# Nanobody variants against a RelE family toxin

The target was a RelE family toxin from Bacteroidota.

Target sequence: MAYSISIAEVAENDIREAFLWYEEQKTNLGSLFGQHVSKAVESIQGNPLKTQIRYGNTRIFLLEKFPYGIHFRVNETKKHVLIVAVFHTSKDAESWTLRG

Starting nanobody, numbered sequentially rather than by an antibody scheme: QVQLQESGGGLVQPGGSLRLSCAASGSTSRILKRGWYRQAPGKQREQVATILEGRSPRYADSVKGRFTISRDNAKNTVYLQMNSLKPEDTAVYYCNAYVWGTTLQFEDSWGQGTQVTVSS

In silico complex, binder last:
């Protein structure tokens, strides 16, 4: 059975802010970022356990063309993926757990 | 789901002005970018002007200095003030909203289009 997926409000804000920043740098660059996020979400949803846990119960899927990672948790019993953050790869690891 | 309604198109002489309006309804808090695009017969749709939430507008080079995009947040409406119109500006003008939804999909919403004709 396929996994359901949802996103925490703070992670929505992460995506929104990244989109706005990229689109301000160049027309349609934010849209390209968005396409890569959507593709990554599809990959996560299709096989969420393939991505290894990196901290706590949280896994990180790295985007291919952008320096961002999608942080997510998997509830195997409910077959549900929760996206908890979308961080630039330069963000220090201590700050990741503050989303907690 | 965002619905867009354009108005303000018409026939105008070269050098004249028009103001287009685009009212948005529905899930307007999810809009990331509003914009105006145009399509002339036999040509691809092209970006004319965009405005991002909390950012300065951007314009196509062909309209810079002549067109101004603006926003009235109380009315959920964006405007395109078109001055010094040229026959080359003749096109169907579409307003656009780029929306990010709760299911992690980015999508464009489009208005029905409004005709702008610049002819002597």
């Amino acid at each position: 059975m396929a996994y359901s997926i949802s996103i925490a409000e703070v992670a929505e804000n992460d995506i929104r802010e990244a989109f706005l920043w990229y689109e301000e740098q160049k027309t349609n660059l934010g849209s390209l970022f968005g396409q890569h996020v959507s593709k990554a979400v599809e990959s996560i949803q299709g096989n969420p356990l393939k991505t290894q846990i990196r901290y706590g119960n949280t896994r990180i899927f790295l985007l291919e063309k952008f320096p961002y990672g999608i942080h997510f948790r998997v509830n195997e019993t409910k077959k549900h993926v929760l996206i908890v953050a979308v961080f630039h790869t330069s963000k220090d690891a201590e700050s990741w757990t503050l989303r907690g | 789901q965002v619905q867009l309604q354009e108005s303000g198109g018409g026939l105008v002489q070269p050098g004249g002005s028009l103001r287009l309006s685009c009212a948005a309804s529905g899930s307007t808090s999810r809009i990331l970018k509003r914009g105006w695009y145009r399509q002339a017969p036999g040509k691809q749709r092209e970006q004319v002007a965009t405005i991002l939430e909390g950012r300065s507008p951007r314009y196509a080079d062909s309209v810079k200095g002549r067109f101004t995009i603006s926003r009235d947040n109380a009315k959920n409406t964006v405007y395109l003030q078109m001055n010094s119109l040229k026959p080359e500006d003749t096109a169907v003008y579409y307003c656009n909203a780029y929306v990010w939804g709760t299911t992690l999909q980015f999508e464009d919403s489009w208005g029905q289009g409004t005709q702008v004709t610049v002819s002597s």

All structures and binding outcomes here were computational predictions, and none was measured.

## p.Glu53Asp and p.Trp100Phe

The starting nanobody served as the first template. Its Glu53 (CDR2) grazed target Leu20, while Trp100 (CDR3) rested against target Ile7, Glu12 and Ile15. The double mutant outperformed it in silico and became the template.

Phe100 kept the same partners, and Asp53 made no lasting contact. The backbone of binder Ser29 gained a hydrogen bond to target Arg16, while binder Phe106 left target Phe19. The smaller ring evidently sufficed, but the contacts did not explain the gain or single out either change.

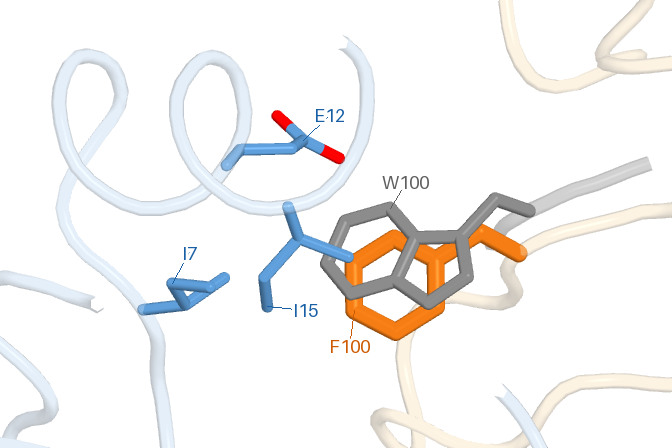
The p.Trp100Phe change beside target Ile7, Glu12 and Ile15, with the old side chain gray, the new one orange and target residues blue. Here and below, any dashes link polar atoms that lie close in one sampled model; the description keeps to bonds found in a majority of the models.

## p.Arg55Gly

Binder Arg55 (CDR2) lay against target Glu24 and formed a salt bridge with it. The glycine mutant performed on a par with the template in silico and was not kept.

Gly55 had no persistent contact, although binder Leu52 now reached Glu24. The bridge seemed dispensable, perhaps because water competes well for exposed charges.

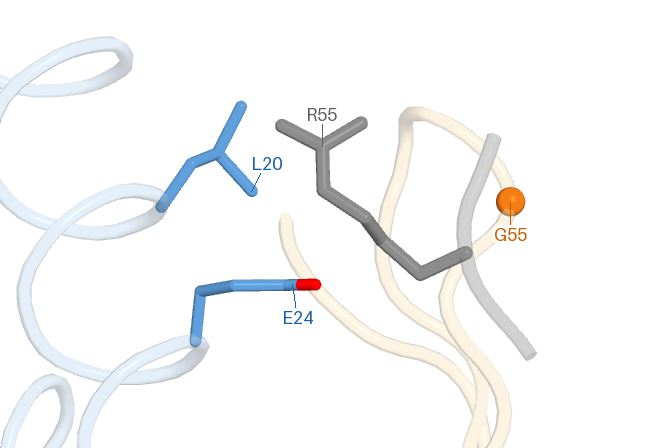
The p.Arg55Gly change with target Leu20 and Glu24.

## p.Pro57Thr

Binder Pro57 (CDR2) had no regular partner on the target. Threonine made no appreciable difference in silico, so the template stood.

Thr57 also stayed clear. Binder Ser56 gained a hydrogen bond to target Glu24, while binder Arg55 lost its packing there and Arg58 lost a hydrogen bond to the backbone of target Glu23. These shifts may have cancelled out.

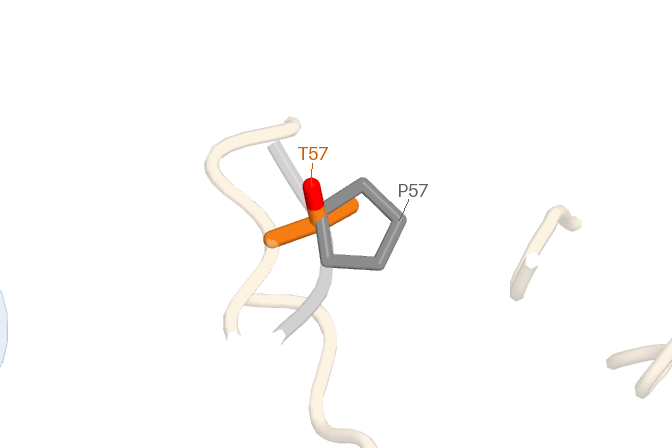
The p.Pro57Thr change, with no target residue near enough to draw.

## p.Leu52Asn and p.Leu104Phe

Binder Leu52 (CDR2) leaned on target Leu20 and Glu23, and Leu104 (CDR3) nestled among target Ile5, Ile7, Val41 and Ile83. This mutant underperformed in silico and was set aside.

Asn52 retained only Leu20. Phe104 gave up Ile5, reached target Ile15 and Val37, and hydrogen-bonded through its backbone to target Ser38. Binder Lys33 also bonded to target Asn28. Either a polar amide beside Leu20 or a bulky ring in a hollow suited to leucine could have outweighed these additions.

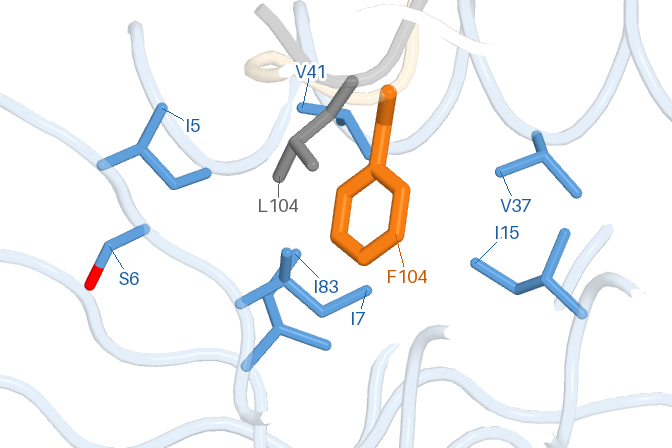
The p.Leu104Phe change among target Ile5, Ser6, Ile7, Ile15, Val37, Val41 and Ile83.

## p.Gln105Arg

Binder Gln105 (CDR3) only skimmed target Ser38 and Glu42. With arginine there, the mutant outperformed the template in silico and replaced it.

Arg105 lay along both residues and hydrogen-bonded to target Gln45. Binder Lys33 gained hydrogen bonds to target Asn28 and Ser31, and binder Phe106 regained target Phe19, though Leu104 lost target Val41. Arginine's reach and flexibility probably suited this polar helix face, with its charge plausibly welcome near Glu42.

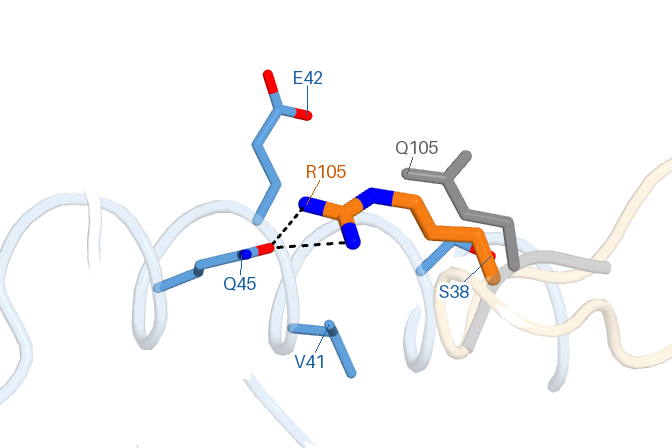
The p.Gln105Arg change with target Ser38, Val41, Glu42 and Gln45.

## p.Leu32Arg

Binder Leu32 (CDR1) sat against target Arg16 and Phe19. The arginine mutant outperformed in silico and was carried forward as the template.

Arg32 preserved both contacts and added a salt bridge to target Glu12. That bridge apparently outweighed the nearby like charge of Arg16 and the loss of its hydrogen bond to binder Ser29.

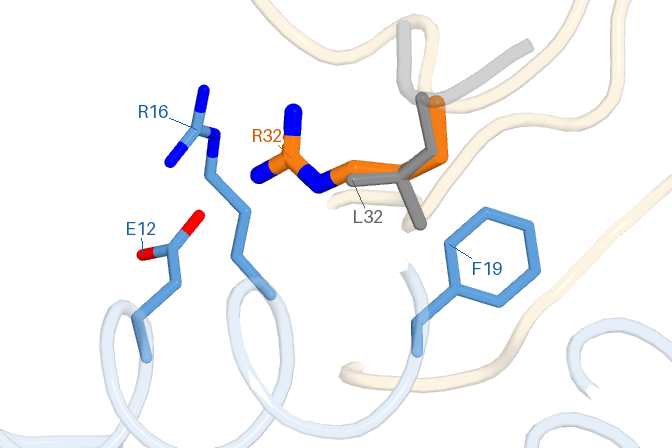
The p.Leu32Arg change with target Glu12, Arg16 and Phe19.

## p.Arg32Leu and p.Arg58Asn

Binder Arg32 bridged to target Glu12 while resting on Arg16 and Phe19. Binder Arg58 (CDR2) hydrogen-bonded to target Thr27 and to the backbone of Glu23 and Glu24. In silico, the pair of changes underperformed, and neither was adopted.

Leu32 kept the packing without the bridge, and Asn58 bonded only to Thr27. Undoing the earlier gain at position 32 was the likelier cause, though this mutant could not separate the two.

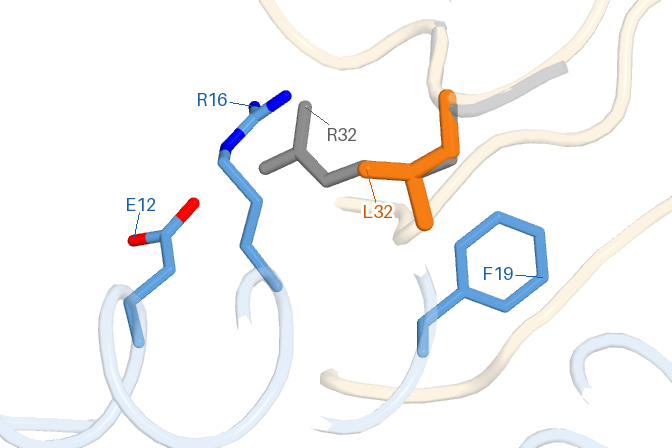
The p.Arg32Leu change with target Glu12, Arg16 and Phe19.

## p.Arg32Leu and p.Lys33Arg

Next to binder Arg32, with its bridge to target Glu12, Lys33 (CDR1) touched target Phe19, formed a salt bridge with Glu23, and hydrogen-bonded to Asn28 and Ser31. The mutant underperformed the template in silico and was dropped.

Arg33 held the Glu23 bridge and Ser31 bond but lost Phe19 and Asn28. Binder Gln47, in the framework, also let go of Asn28. Leu32 again lacked the Glu12 bridge, a plausible shared cause with the preceding mutant.

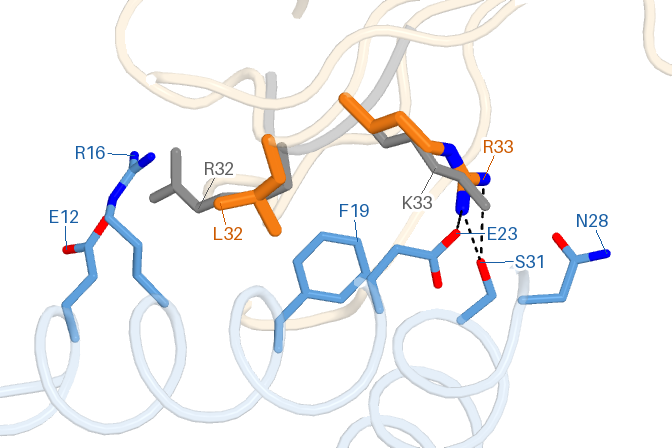
The p.Lys33Arg and p.Arg32Leu changes with target Glu12, Arg16, Phe19, Glu23, Asn28 and Ser31.

## p.Arg105Tyr

Binder Arg105 stretched across target Ser38, Val41 and Glu42 to hydrogen-bond with Gln45. Tyrosine underperformed by a wide margin in silico, leaving the template unchanged.

The complex could not be modelled reliably, so no new contacts could be read. A rigid, uncharged ring may have been unable to follow the helix surface as arginine did.

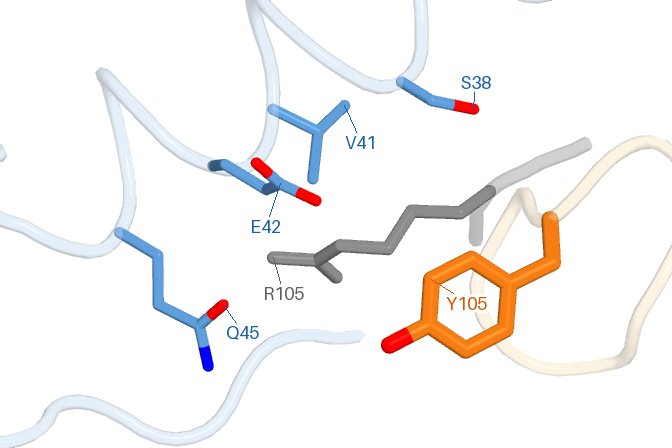
The p.Arg105Tyr change with target Ser38, Val41, Glu42 and Gln45.

## p.Arg30His and p.Arg105Asn

Binder Arg30 (CDR1) formed a salt bridge with target Glu12, and Arg105 spanned target Ser38 to Gln45. Together the changes severely underperformed in silico and were discarded.

His30 merely brushed Glu12, and Asn105 made no sustained contact. Binder Phe100 gained target Arg16 and Leu104 regained target Val41, but binder Lys33 lost target Phe19 and Ser31, and Gln47 lost target Asn28. Both replacements were shorter and largely uncharged, so either could have weakened an anchor.

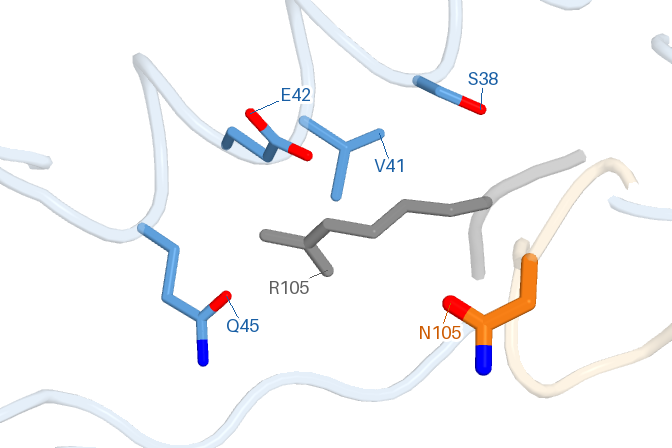
The p.Arg105Asn change with target Ser38, Val41, Glu42 and Gln45.

## p.Tyr98Arg

Binder Tyr98 (CDR3) lay against target Phe19 and Ser31, hydrogen-bonding to the latter's backbone. The template was retained after this mutant underperformed it in silico.

Arg98 still touched Phe19 and bonded to Ser31, but no longer packed against the serine, and binder Gln47 lost target Asn28. An aromatic ring probably fitted beside Phe19 better than a flexible, charged chain.

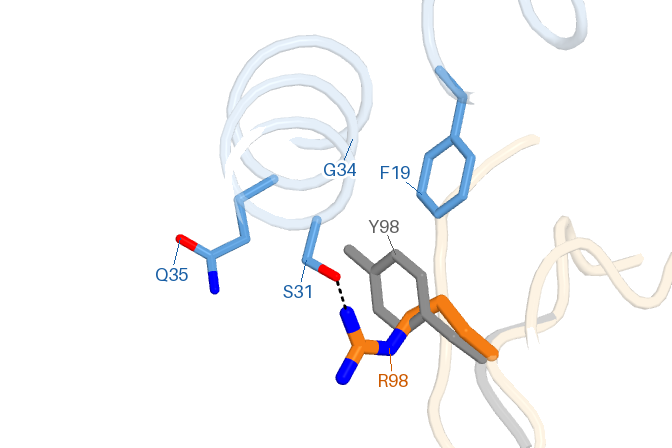
The p.Tyr98Arg change with target Phe19, Ser31, Gly34 and Gln35.

## p.Lys33Tyr and p.Phe100Tyr

Binder Lys33 linked target Phe19, Glu23, Asn28 and Ser31, while Phe100 rested on target Glu12 and Ile15. The double tyrosine mutant underperformed heavily in silico and went no further.

No trustworthy binding arrangement emerged. Tyr33 removed the charge that paired with Glu23, and Tyr100 brought a hydroxyl to a partly hydrophobic patch. Either might have been responsible.

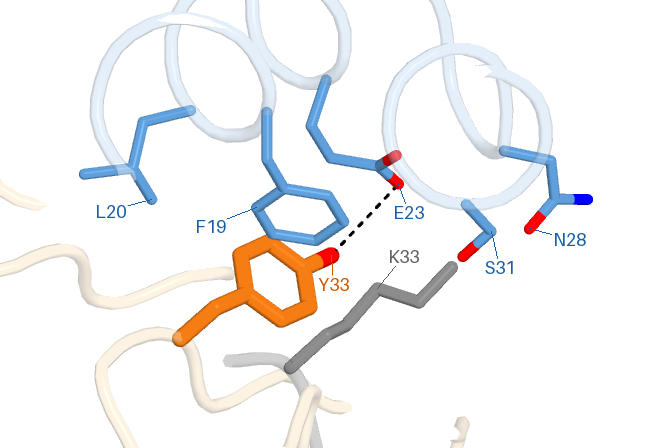
The p.Lys33Tyr change with target Phe19, Leu20, Glu23, Asn28 and Ser31.

## p.Lys33Arg and p.Arg58Asn

Binder Lys33 was bridged to target Glu23, and Arg58 bonded to target Thr27 and the backbone of Glu23 and Glu24. This combination roughly matched the template in silico and did not displace it.

Arg33 kept Phe19, Glu23 and Ser31 on the target but not Asn28. Asn58 lost the backbone bonds, yet both touched and hydrogen-bonded to Thr27. Because these changes were tolerated together, p.Arg32Leu probably explained the earlier setbacks in which each had appeared.

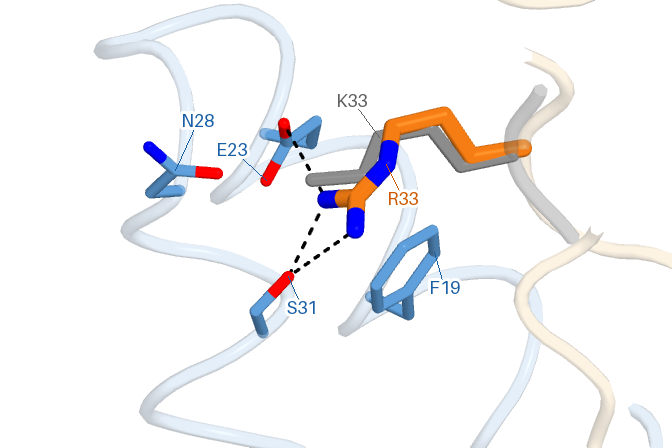
The p.Lys33Arg change with target Phe19, Glu23, Asn28 and Ser31.

## p.Lys33Thr and p.Arg58His

The changes again fell on binder Lys33, partner of target Glu23, Asn28 and Ser31, and on Arg58, which reached target Thr27. In silico the mutant greatly underperformed, and the template remained.

Thr33 touched only target Phe19, while His58 settled against target Glu24 without any of arginine's hydrogen bonds. Losing the Glu23 salt bridge was a likely cause, although the lost Thr27 contact could also have mattered.

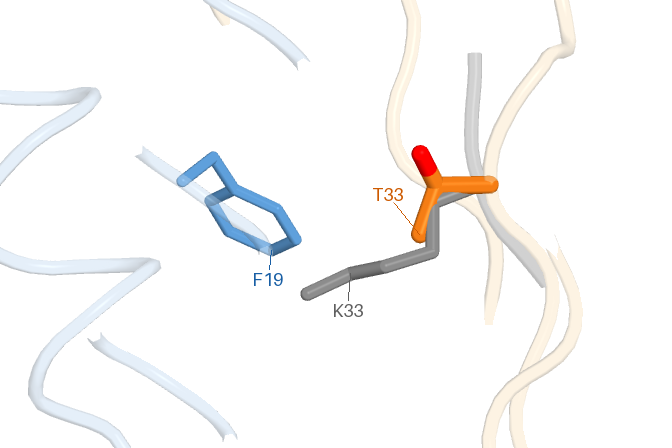
The p.Lys33Thr change with target Phe19, the old binder overlaid on the new pose.

## p.Arg58Leu and p.Arg105Tyr

Binder Arg58 bonded to target Thr27 and the nearby backbone, and Arg105 bonded to target Gln45. The mutant markedly underperformed in silico and was not pursued.

Leu58 and Tyr105 made only glancing contact with target Glu24 and Ser38, respectively. Binder Arg55 reached target Glu17 and Leu20, and Leu104 traded target Ser6 for a backbone bond to Ser38, suggesting a shifted pose. Tyr105 had been very damaging alone, so little could be concluded about Leu58.

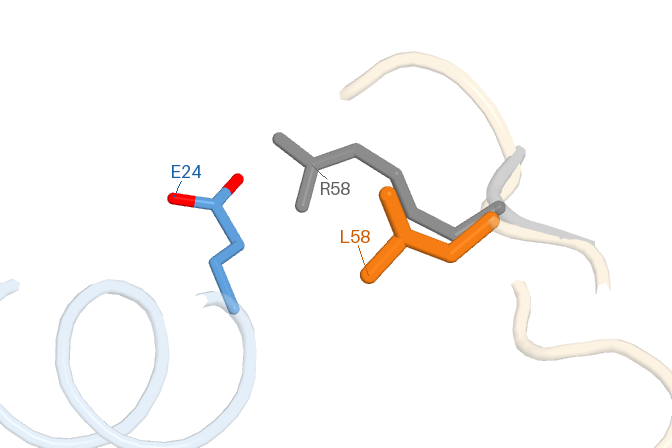
The p.Arg58Leu change with target Glu24, the old binder overlaid on the new pose.

## p.Arg58Tyr

Here binder Arg58, with its hydrogen bonds to target Glu23, Glu24 and Thr27, was changed alone. Tyrosine outperformed it in silico, and this mutant became the template.

Tyr58 gave up those bonds and rested against Thr27. Binder Gln47 gained a hydrogen bond to that threonine, while Phe106 lost target Phe19. A broad ring against the target's loop seemed more useful than bonds from a mobile arginine.

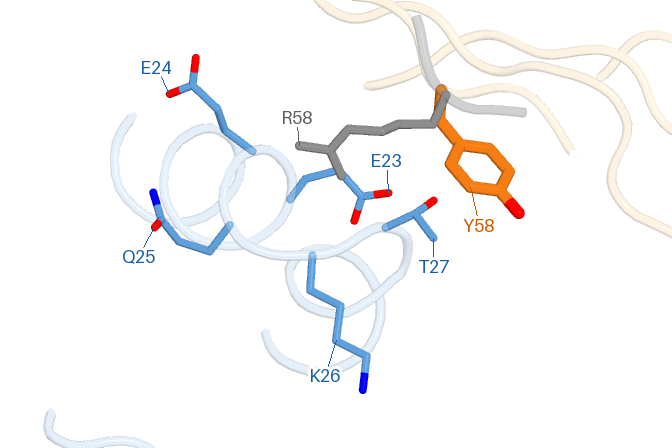
The p.Arg58Tyr change with target Glu23, Glu24, Gln25, Lys26 and Thr27.

## p.Arg32Gly

Binder Arg32 paired with target Glu12 and covered Arg16 and Phe19. The glycine mutant underperformed sharply in silico and was not retained.

Gly32 scarcely reached target Phe19 and Leu20. Binder Phe100 abandoned target Ile7, Glu12 and Ile15 for Arg16 and Phe19, as if filling the vacancy. Unlike leucine, glycine sacrificed the packing as well as the bridge, which probably explained the size of the loss.

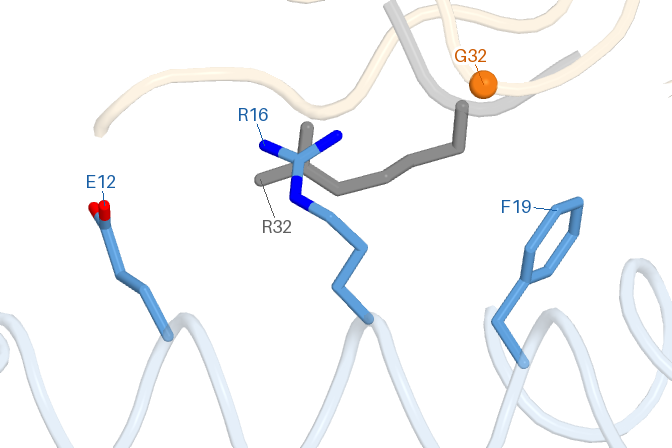
The p.Arg32Gly change with target Glu12, Arg16 and Phe19.

## p.Phe106Asn

Binder Phe106 (CDR3) lay on target Ile15, Gly34 and Val37, with its backbone hydrogen-bonded to Ser38. Asparagine underperformed substantially in silico, so phenylalanine stayed.

Asn106 touched target Gln35 and hydrogen-bonded to Ser38 and the Gly34 backbone. Binder Phe100 moved from target Ile7 and Glu12 toward Gly34 and Val37, and binder Arg32 lost its packing against target Arg16. Polar bonds apparently could not replace a ring covering hydrophobic surface.

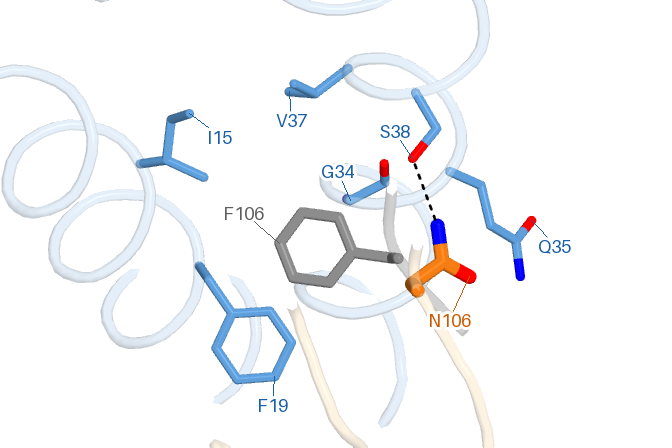
The p.Phe106Asn change with target Ile15, Phe19, Gly34, Gln35, Val37 and Ser38.

## The resulting design

The best design overall carried p.Leu32Arg, p.Glu53Asp, p.Arg58Tyr, p.Trp100Phe and p.Gln105Arg. It far outperformed the starting nanobody in silico, with a confidently predicted interface in which binder Asp53 now formed a salt bridge with target Arg16.

Final sequence: QVQLQESGGGLVQPGGSLRLSCAASGSTSRIRKRGWYRQAPGKQREQVATILDGRSPYYADSVKGRFTISRDNAKNTVYLQMNSLKPEDTAVYYCNAYVFGTTLRFEDSWGQGTQVTVSS

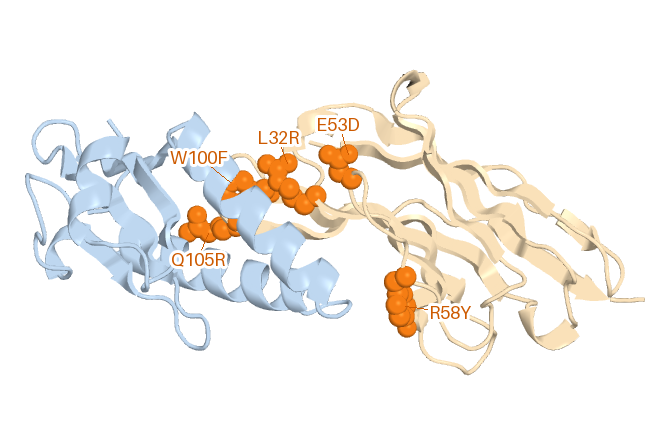
The final complex, with the target pale blue, the binder pale orange and side chains that differ from the start as orange spheres.

## What the predictions favored

The predictions favored hydrophobic CDR3 side chains on the target's nonpolar patch: Phe100 against target Ile7 and Ile15, Leu104 against Ile5 and Ile7, and Phe106 against Ile15, Gly34 and Val37. Aromatic rings also suited binder position 98, beside target Phe19, and position 58, beside target Thr27.

Around these, long basic side chains were preferred: Arg32 toward target Glu12, lysine or arginine at 33 toward target Glu23, and Arg105 along target Ser38, Glu42 and Gln45. Binder Arg30 also paired with Glu12, though it, Lys33 and Leu104 were never changed alone. Binder positions 55 and 57 appeared tolerant.

The clearest things to avoid, by prediction, were glycine at binder position 32, tyrosine at 105, asparagine at 106 and, less severely, arginine at 98. Every mutant that removed the positive charge at 30 or 33 also fared much worse, although each carried a second change.